# Minibinder variants against Myotis S100A8

A phenylalanine on the first helix of the target, S100 calcium binding protein A8 from Myotis, lay among the aliphatic side chains of a largely helical site with polar edges. Variants of a 75-residue minibinder were compared at this site. All structures and binding outcomes were predicted by computation, and none was measured.

Target sequence: MLTEMENTLNNFIEIYHKYSKLQGSDHALYGNDFKKLLEDECPHFLQNKNAATWFKELDINRDNAINFQEYLTLVIKVGLHAHDEIHKE

Starting binder sequence: MSAASFLVFGRFLHSLSPDETEEFKVSIKIAVAIVQEESLEEGLRFIEENVKSPKAKKVIYMMARAAHRKLEAMQ

A model of the two together, with the target as the first chain:
């Protein structure tokens, strides 16, 4: 039986693979695919910053693609922001 | 569907101190890379030896195992 957290982590992995493209042996998340991921999977209140701005912040190695590790940075940032929105009230 | 996942994850992240949060950010990326490039066993050893926070350690173990399962399913 998977815990709530284990299901959450599986979901994040599945989302990355849903939107990423296989380039050779590695998956990569390109700007257009990243935009779809943000729009389709992330809460609307997290879209107060546009996709291009997020992409620039995450693309640390500046290869114009988001690898899985850079994607984890997004997941952490979005998770922190989502929690903050709930607790503003 | 994803909104609930971010809230669950956000609740966990906010349970961490700033130092624990920074440790988590760095360690989870390294652990997953080890699992993908080496083995689950090596990734789990890294987590045990290098992550101090019990809460962070538990979640990083979960991510390492989830990433490993997904890698196997993709072969």
């Amino acid at each position: 039986m998977l815990t709530e957290m284990e299901n959450t982590l599986n979901n994040f992995i599945e989302i990355y693979h849903k939107y990423s493209k296989l380039q050779g042996s590695d998956h990569a998340l390109y700007g257009n695919d990243f935009k779809k991921l943000l729009e389709d999977e992330c809460p609307h209140f997290l879209q107060n910053k546009n996709a291009a701005t997020w992409f620039k912040e995450l693309d640390i190695n500046r290869d114009n693609a988001i690898n899985f590790q850079e994607y984890l940075t997004l997941v952490i940032k979005v998770g922190l922001h989502a929690h903050d929105e709930i607790h503003k009230e | 569907m994803s909104a609930a996942s971010f809230l669950v994850f956000g609740r966990f992240l906010h349970s961490l101190s700033p130092d624990e949060t920074e440790e988590f950010k760095v360690s989870i990326k390294i652990a997953v890379a080890i699992v993908q490039e080496e083995s689950l066993e090596e990734g789990l050893r890294f987590i045990e030896e290098n992550v101090k926070s019990p809460k962070a350690k538990k979640v990083i173990y979960m991510m390492a195992r989830a990433a490993h399962r997904k890698l196997e399913a993709m072969q």

Round 1. F6L+F9S changed binder helix 1, where F6 had contacted target F12, C42, P43, V75 and V78, and F9 target M5, L9, F12, V75 and I76. With these mutations, predicted affinity fell sharply. No reliable pose emerged, suggesting that this hydrophobic surface needed one or both rings.

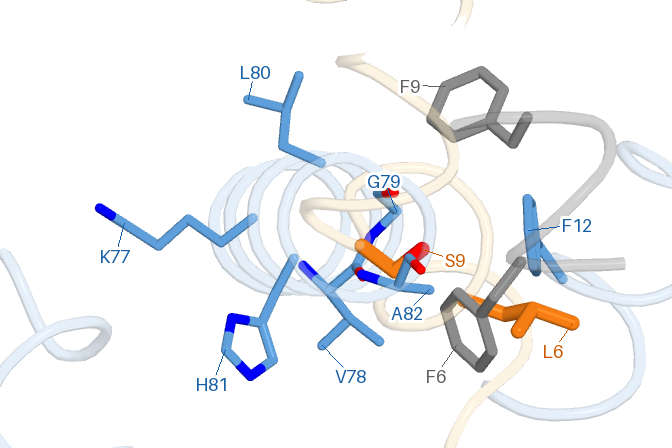
F6L+F9S overlaid on the earlier pose near target F12, V78 and A82, with old side chains gray, new ones orange and target residues blue. Throughout, dashed lines are the polar contacts of just the one model drawn; the discussion ignores those that don't recur across predictions.

Round 2. L7R+V59K replaced a helix 1 leucine lying against target A82 and I86 and a helix 4 valine touching target M5. Compared with the starting design, the pair was predicted to reduce affinity greatly. The binder could not be placed confidently, possibly because charges suited these nonpolar contacts poorly.

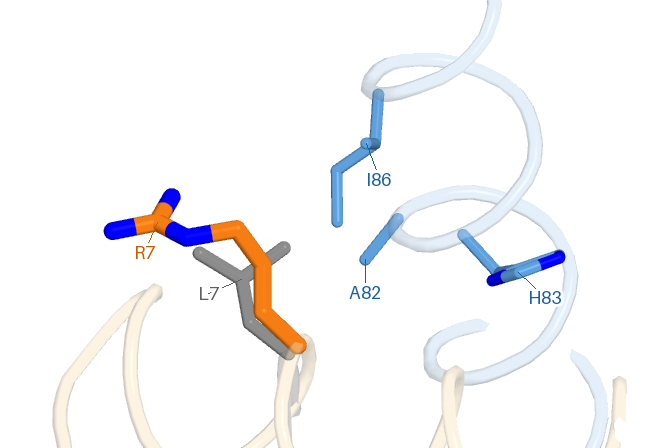
L7R beside target A82, H83 and I86.

Round 3. S5D+F9D altered binder F9 together with S5, which had touched target T8 and F12 and hydrogen-bonded to N11. The computed verdict was much weaker binding. The pose was uncertain, but losing a ring and burying carboxylates were plausible costs.

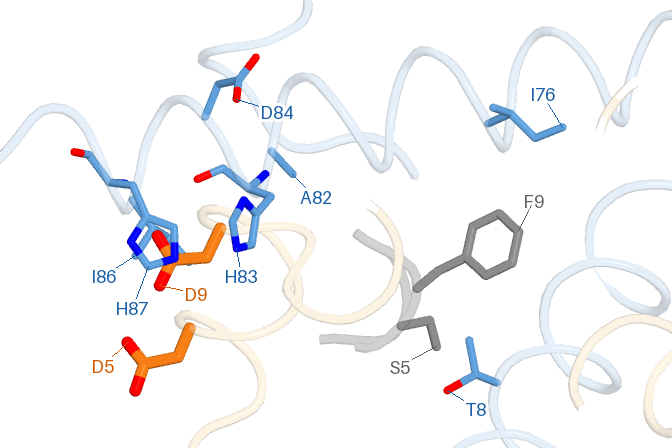
S5D+F9D overlaid on the earlier pose, with target T8, I76 and H83.

Round 4. A33K+K70Y changed a helix 2 alanine that grazed target Q69 and a helix 4 lysine that contacted target I13 and H17 and formed a salt bridge with E14. The complex was expected to be more stable, and this became the best design so far. K33 packed against target Q69, while Y70 kept I13 and H17 without the salt bridge. Added packing may have helped, although neither mutation was tested alone.

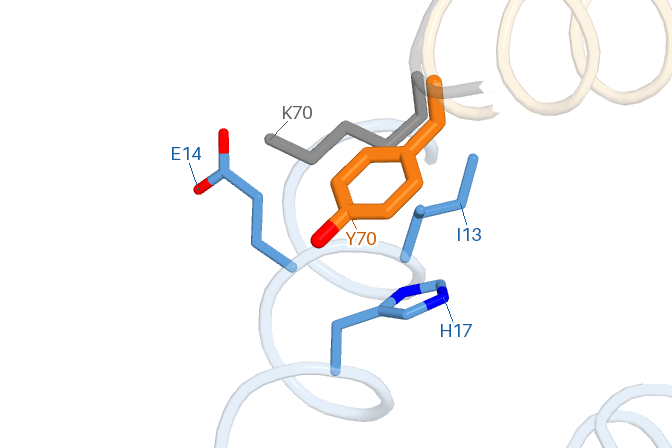
K70Y beside target I13, E14 and H17.

Round 5. F9Y+A66T added a hydroxyl to binder F9, within its hydrophobic cluster, and enlarged a helix 4 alanine that brushed target N10 and I13. Modelling estimated greatly diminished binding. No dependable pose resulted; a buried hydroxyl or crowding at position 66 could have been responsible.

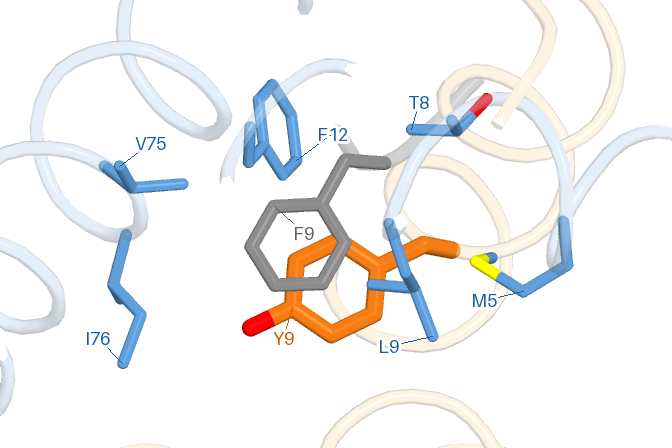
F9Y overlaid on the earlier pose among target M5, L9, F12, V75 and I76.

Round 6. Q36F+A66L replaced the same alanine and a helix 2 glutamine hydrogen-bonded to target Q69. Relative to the best design so far, the variant was a poorer predicted binder. F36 met target F68, and L66 reached target E6, L9 and N10. These contacts perhaps failed to offset the lost hydrogen bond or the covering of polar groups.

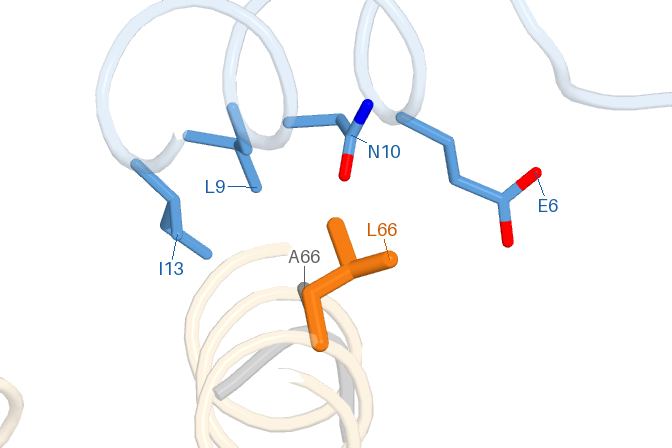
A66L beside target E6, L9, N10 and I13.

Round 7. I28M+M62Y changed a helix 2 isoleucine in marginal contact with target L72 and I76 and a helix 4 methionine resting on target M5 and E6. With both present, expected affinity dropped steeply. M28 contacted target L72, while Y62 met target E6, L9 and N10, hydrogen-bonding to the last. Losing the contact with target M5 may have outweighed these gains.

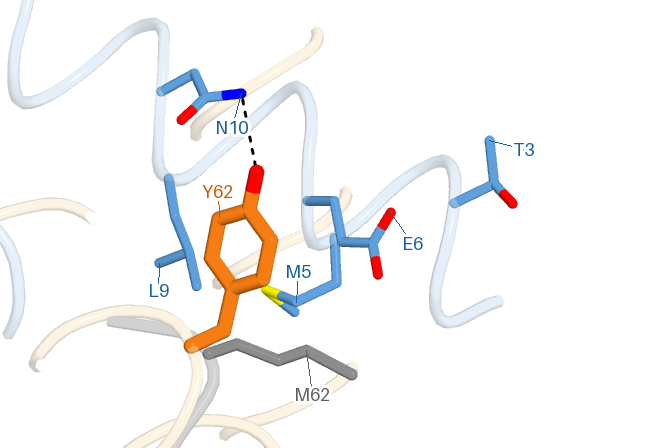
M62Y beside target M5, E6, L9 and N10.

Round 8. T21L+Y70K replaced a helix 2 threonine lacking any persistent target contact and reverted the tyrosine lying on target I13 and H17. The pair was predicted to enhance affinity and was carried forward. L21 only grazed target L80, K70 regained its salt bridge to target E14, and binder M74 again touched target H17. Because position 70 was back to lysine, the net gain over the start lay with T21L, A33K or both.

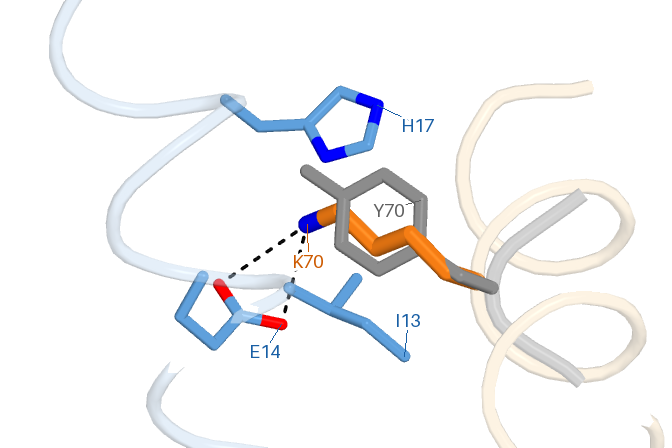
Y70K beside target I13, E14 and H17.

Round 9. M1S+Q36M altered the binder's first residue, which lay on target P43, and the glutamine bonded to target Q69. The predicted verdict was essentially unchanged binding, and the pair was not kept. S1 brushed target N11 and M36 contacted target F68, so nonpolar packing may have compensated for the hydrogen bond.

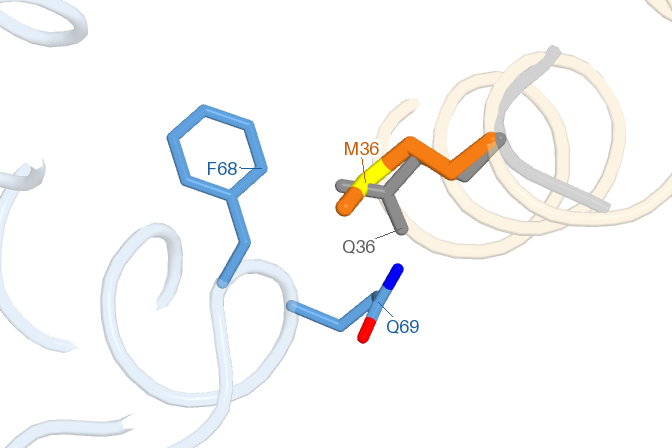
Q36M beside target F68 and Q69.

Round 10. F6M+L7M+K70Q changed three binder residues: F6 had touched target F12, C42, V75, V78 and G79; L7, target A82 and I86; and K70, target I13, E14 and H17. The complex was expected to be far less stable. M6 retained only target F12 and V78, M7 only I86, and Q70 only I13. Thinner packing and the lost salt bridge were likely contributors.

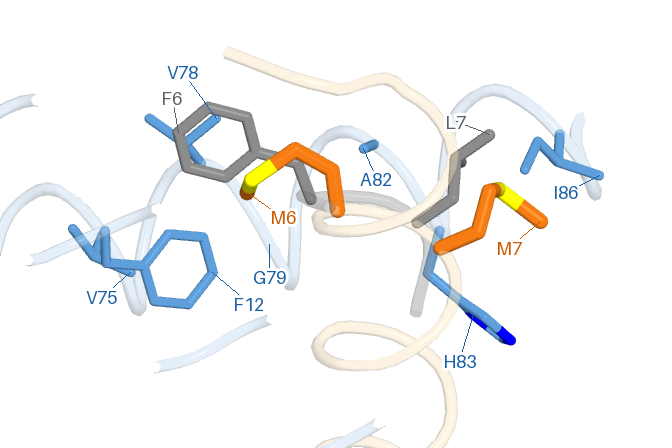
F6M+L7M beside target F12, V75, V78, A82 and I86.

Round 11. R11H+L13W+V59F replaced a helix 1 arginine skimming target E4 and H83, a nearby leucine on target I76, G79 and L80, and the valine on target M5. Modelling estimated severely diminished binding. No trustworthy pose was obtained, perhaps because the larger rings did not fit.

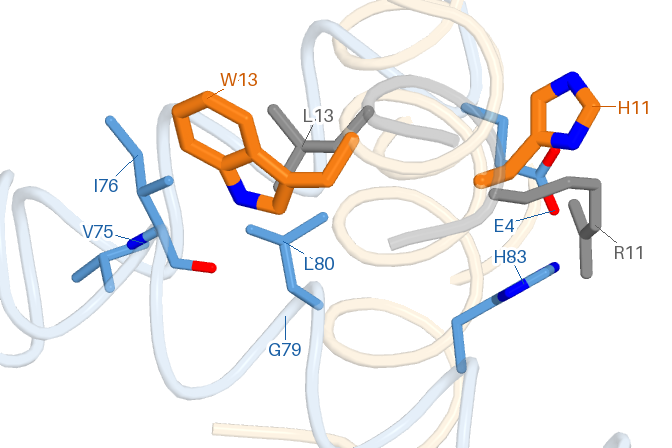
R11H+L13W overlaid on the earlier pose near target E4, I76, L80 and H83.

Round 12. M1S+Q36E again changed the residues contacting target P43 and Q69. The variant was a roughly equivalent predicted binder, so the best design so far stood. S1 lightly touched target N11, and E36 kept the hydrogen bond to target Q69, consistent with the similar shapes of glutamate and glutamine.

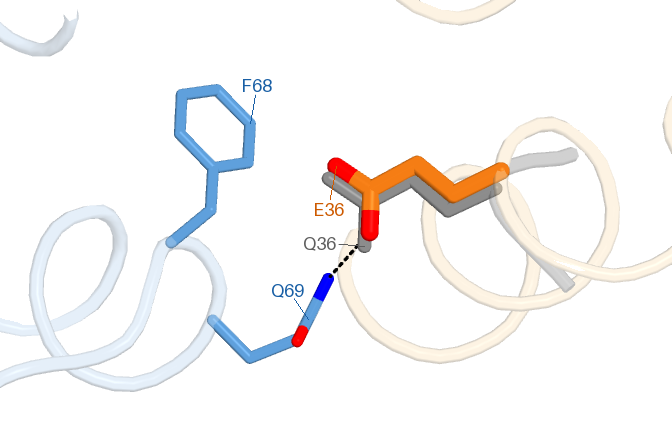
Q36E beside target F68 and Q69.

Round 13. M1S+I28V+E48R changed the methionine on target P43, the isoleucine grazing target L72 and I76, and a helix 3 glutamate with no regular target partner. With these mutations, predicted affinity stayed about level, and the variant was set aside. V28 remained marginal, and neither S1 nor R48 engaged the target consistently, suggesting that little was at stake in these changes.

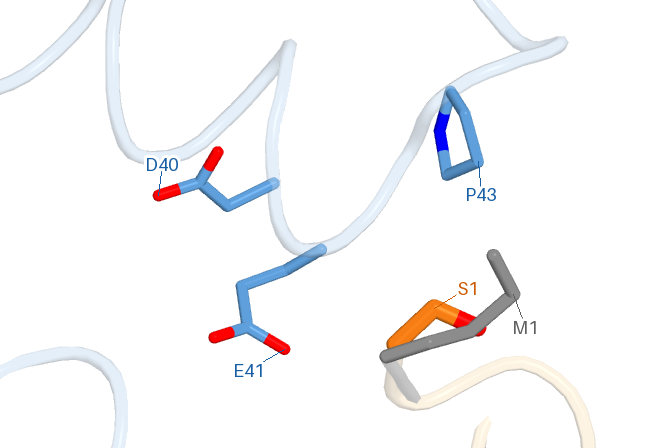
M1S near target D40, E41 and P43.

Round 14. M1S+H14T+A67F combined the same terminal mutation with changes in helices 1 and 4. Binder H14 had contacted target L80 and H83 and hydrogen-bonded to H83, D84 and the L80 backbone, whereas A67 had scarcely reached target I13. The combination was predicted to enhance affinity and was retained. S1 touched target P43, T14 kept packing and hydrogen bonding with target H83, and F67 met target F68. Binder I28 and V32 also settled against target L72. The aromatic pairing was a plausible but unisolated source of the gain.

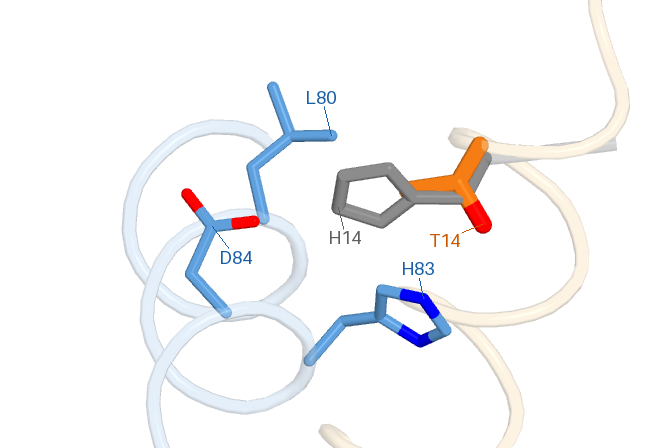
H14T beside target L80, H83 and D84.

Round 15. F12I+F67S removed two binder rings, F12 on helix 1 against target M5 and F67 against target F68. The computed verdict was greatly reduced binding. Without a reliable pose, lost aromatic packing at either position remained only a likely explanation.

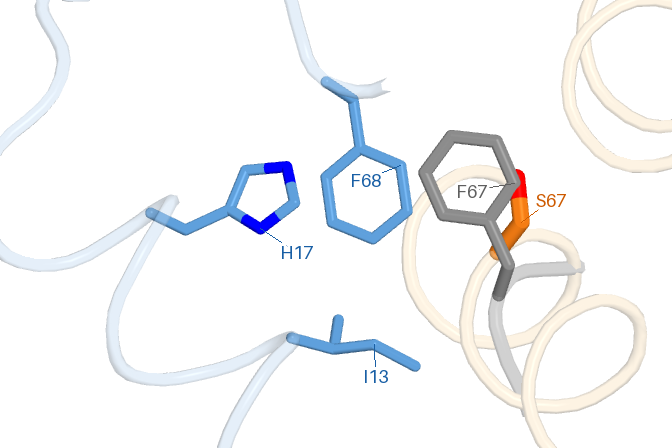
F67S overlaid on the earlier pose near target I13, H17 and F68.

Round 16. F9H+K33H replaced the binder ring among target M5, L9, F12, V75 and I76 and the lysine on target Q69. The complex was expected to be much less stable, and its geometry was unresolved. Histidine, like serine, aspartate and tyrosine earlier, probably made position 9 too polar, although each came with a second mutation.

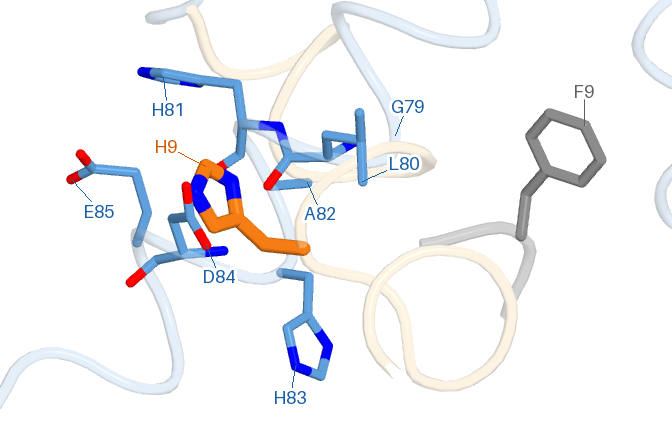
F9H overlaid on the earlier pose, with target G79, L80, A82 and H83.

Round 17. L7F+I28A+A66T changed the leucine on target A82 and I86, the isoleucine now on target L72, and the alanine bordering target N10 and I13. Modelling estimated diminished binding. F7 kept only target I86, A28 hardly reached target L72, and T66 contacted target N10 and I13, while binder M63 exchanged target I13 and F68 for L72. The lost hydrophobic packing probably exceeded that gained.

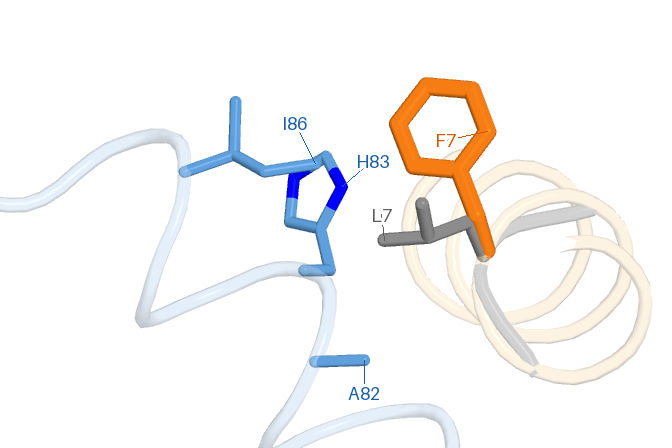
L7F beside target A82, H83 and I86.

The best design overall came from round 14. It carried M1S+H14T+T21L+A33K+A67F, had a confidently modelled interface and was predicted to bind far better than the start.

Final binder sequence: SSAASFLVFGRFLTSLSPDELEEFKVSIKIAVKIVQEESLEEGLRFIEENVKSPKAKKVIYMMARAFHRKLEAMQ

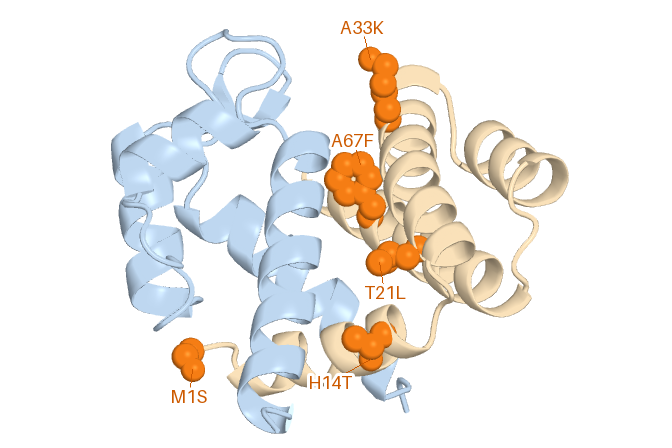
The final complex, with the target pale blue, the binder pale orange and side chains differing from the start as orange spheres.

The predictions favored a hydrophobic face on binder helix 1: phenylalanines at 6 and 9 around target F12 and V75, another at 12 on target M5, and leucines at 7 and 13 along the target helix spanning I76 to I86. On helix 4 they favored V59 and M62 against target M5, phenylalanine at 67 beside target F68, and lysine at 70 near target E14, although tyrosine also appeared there in an improved design. Binder T14, L21 and K33 accompanied gains at the edges, while position 1 tolerated serine and position 36 methionine or glutamate. Because mutations always came in groups, these individual preferences remained inferences. The predictions disfavored variants with polar or charged residues in the hydrophobic face, smaller side chains replacing its phenylalanines, rings at binder positions 7, 13, 36, 59 or 62, or threonine or leucine in place of A66.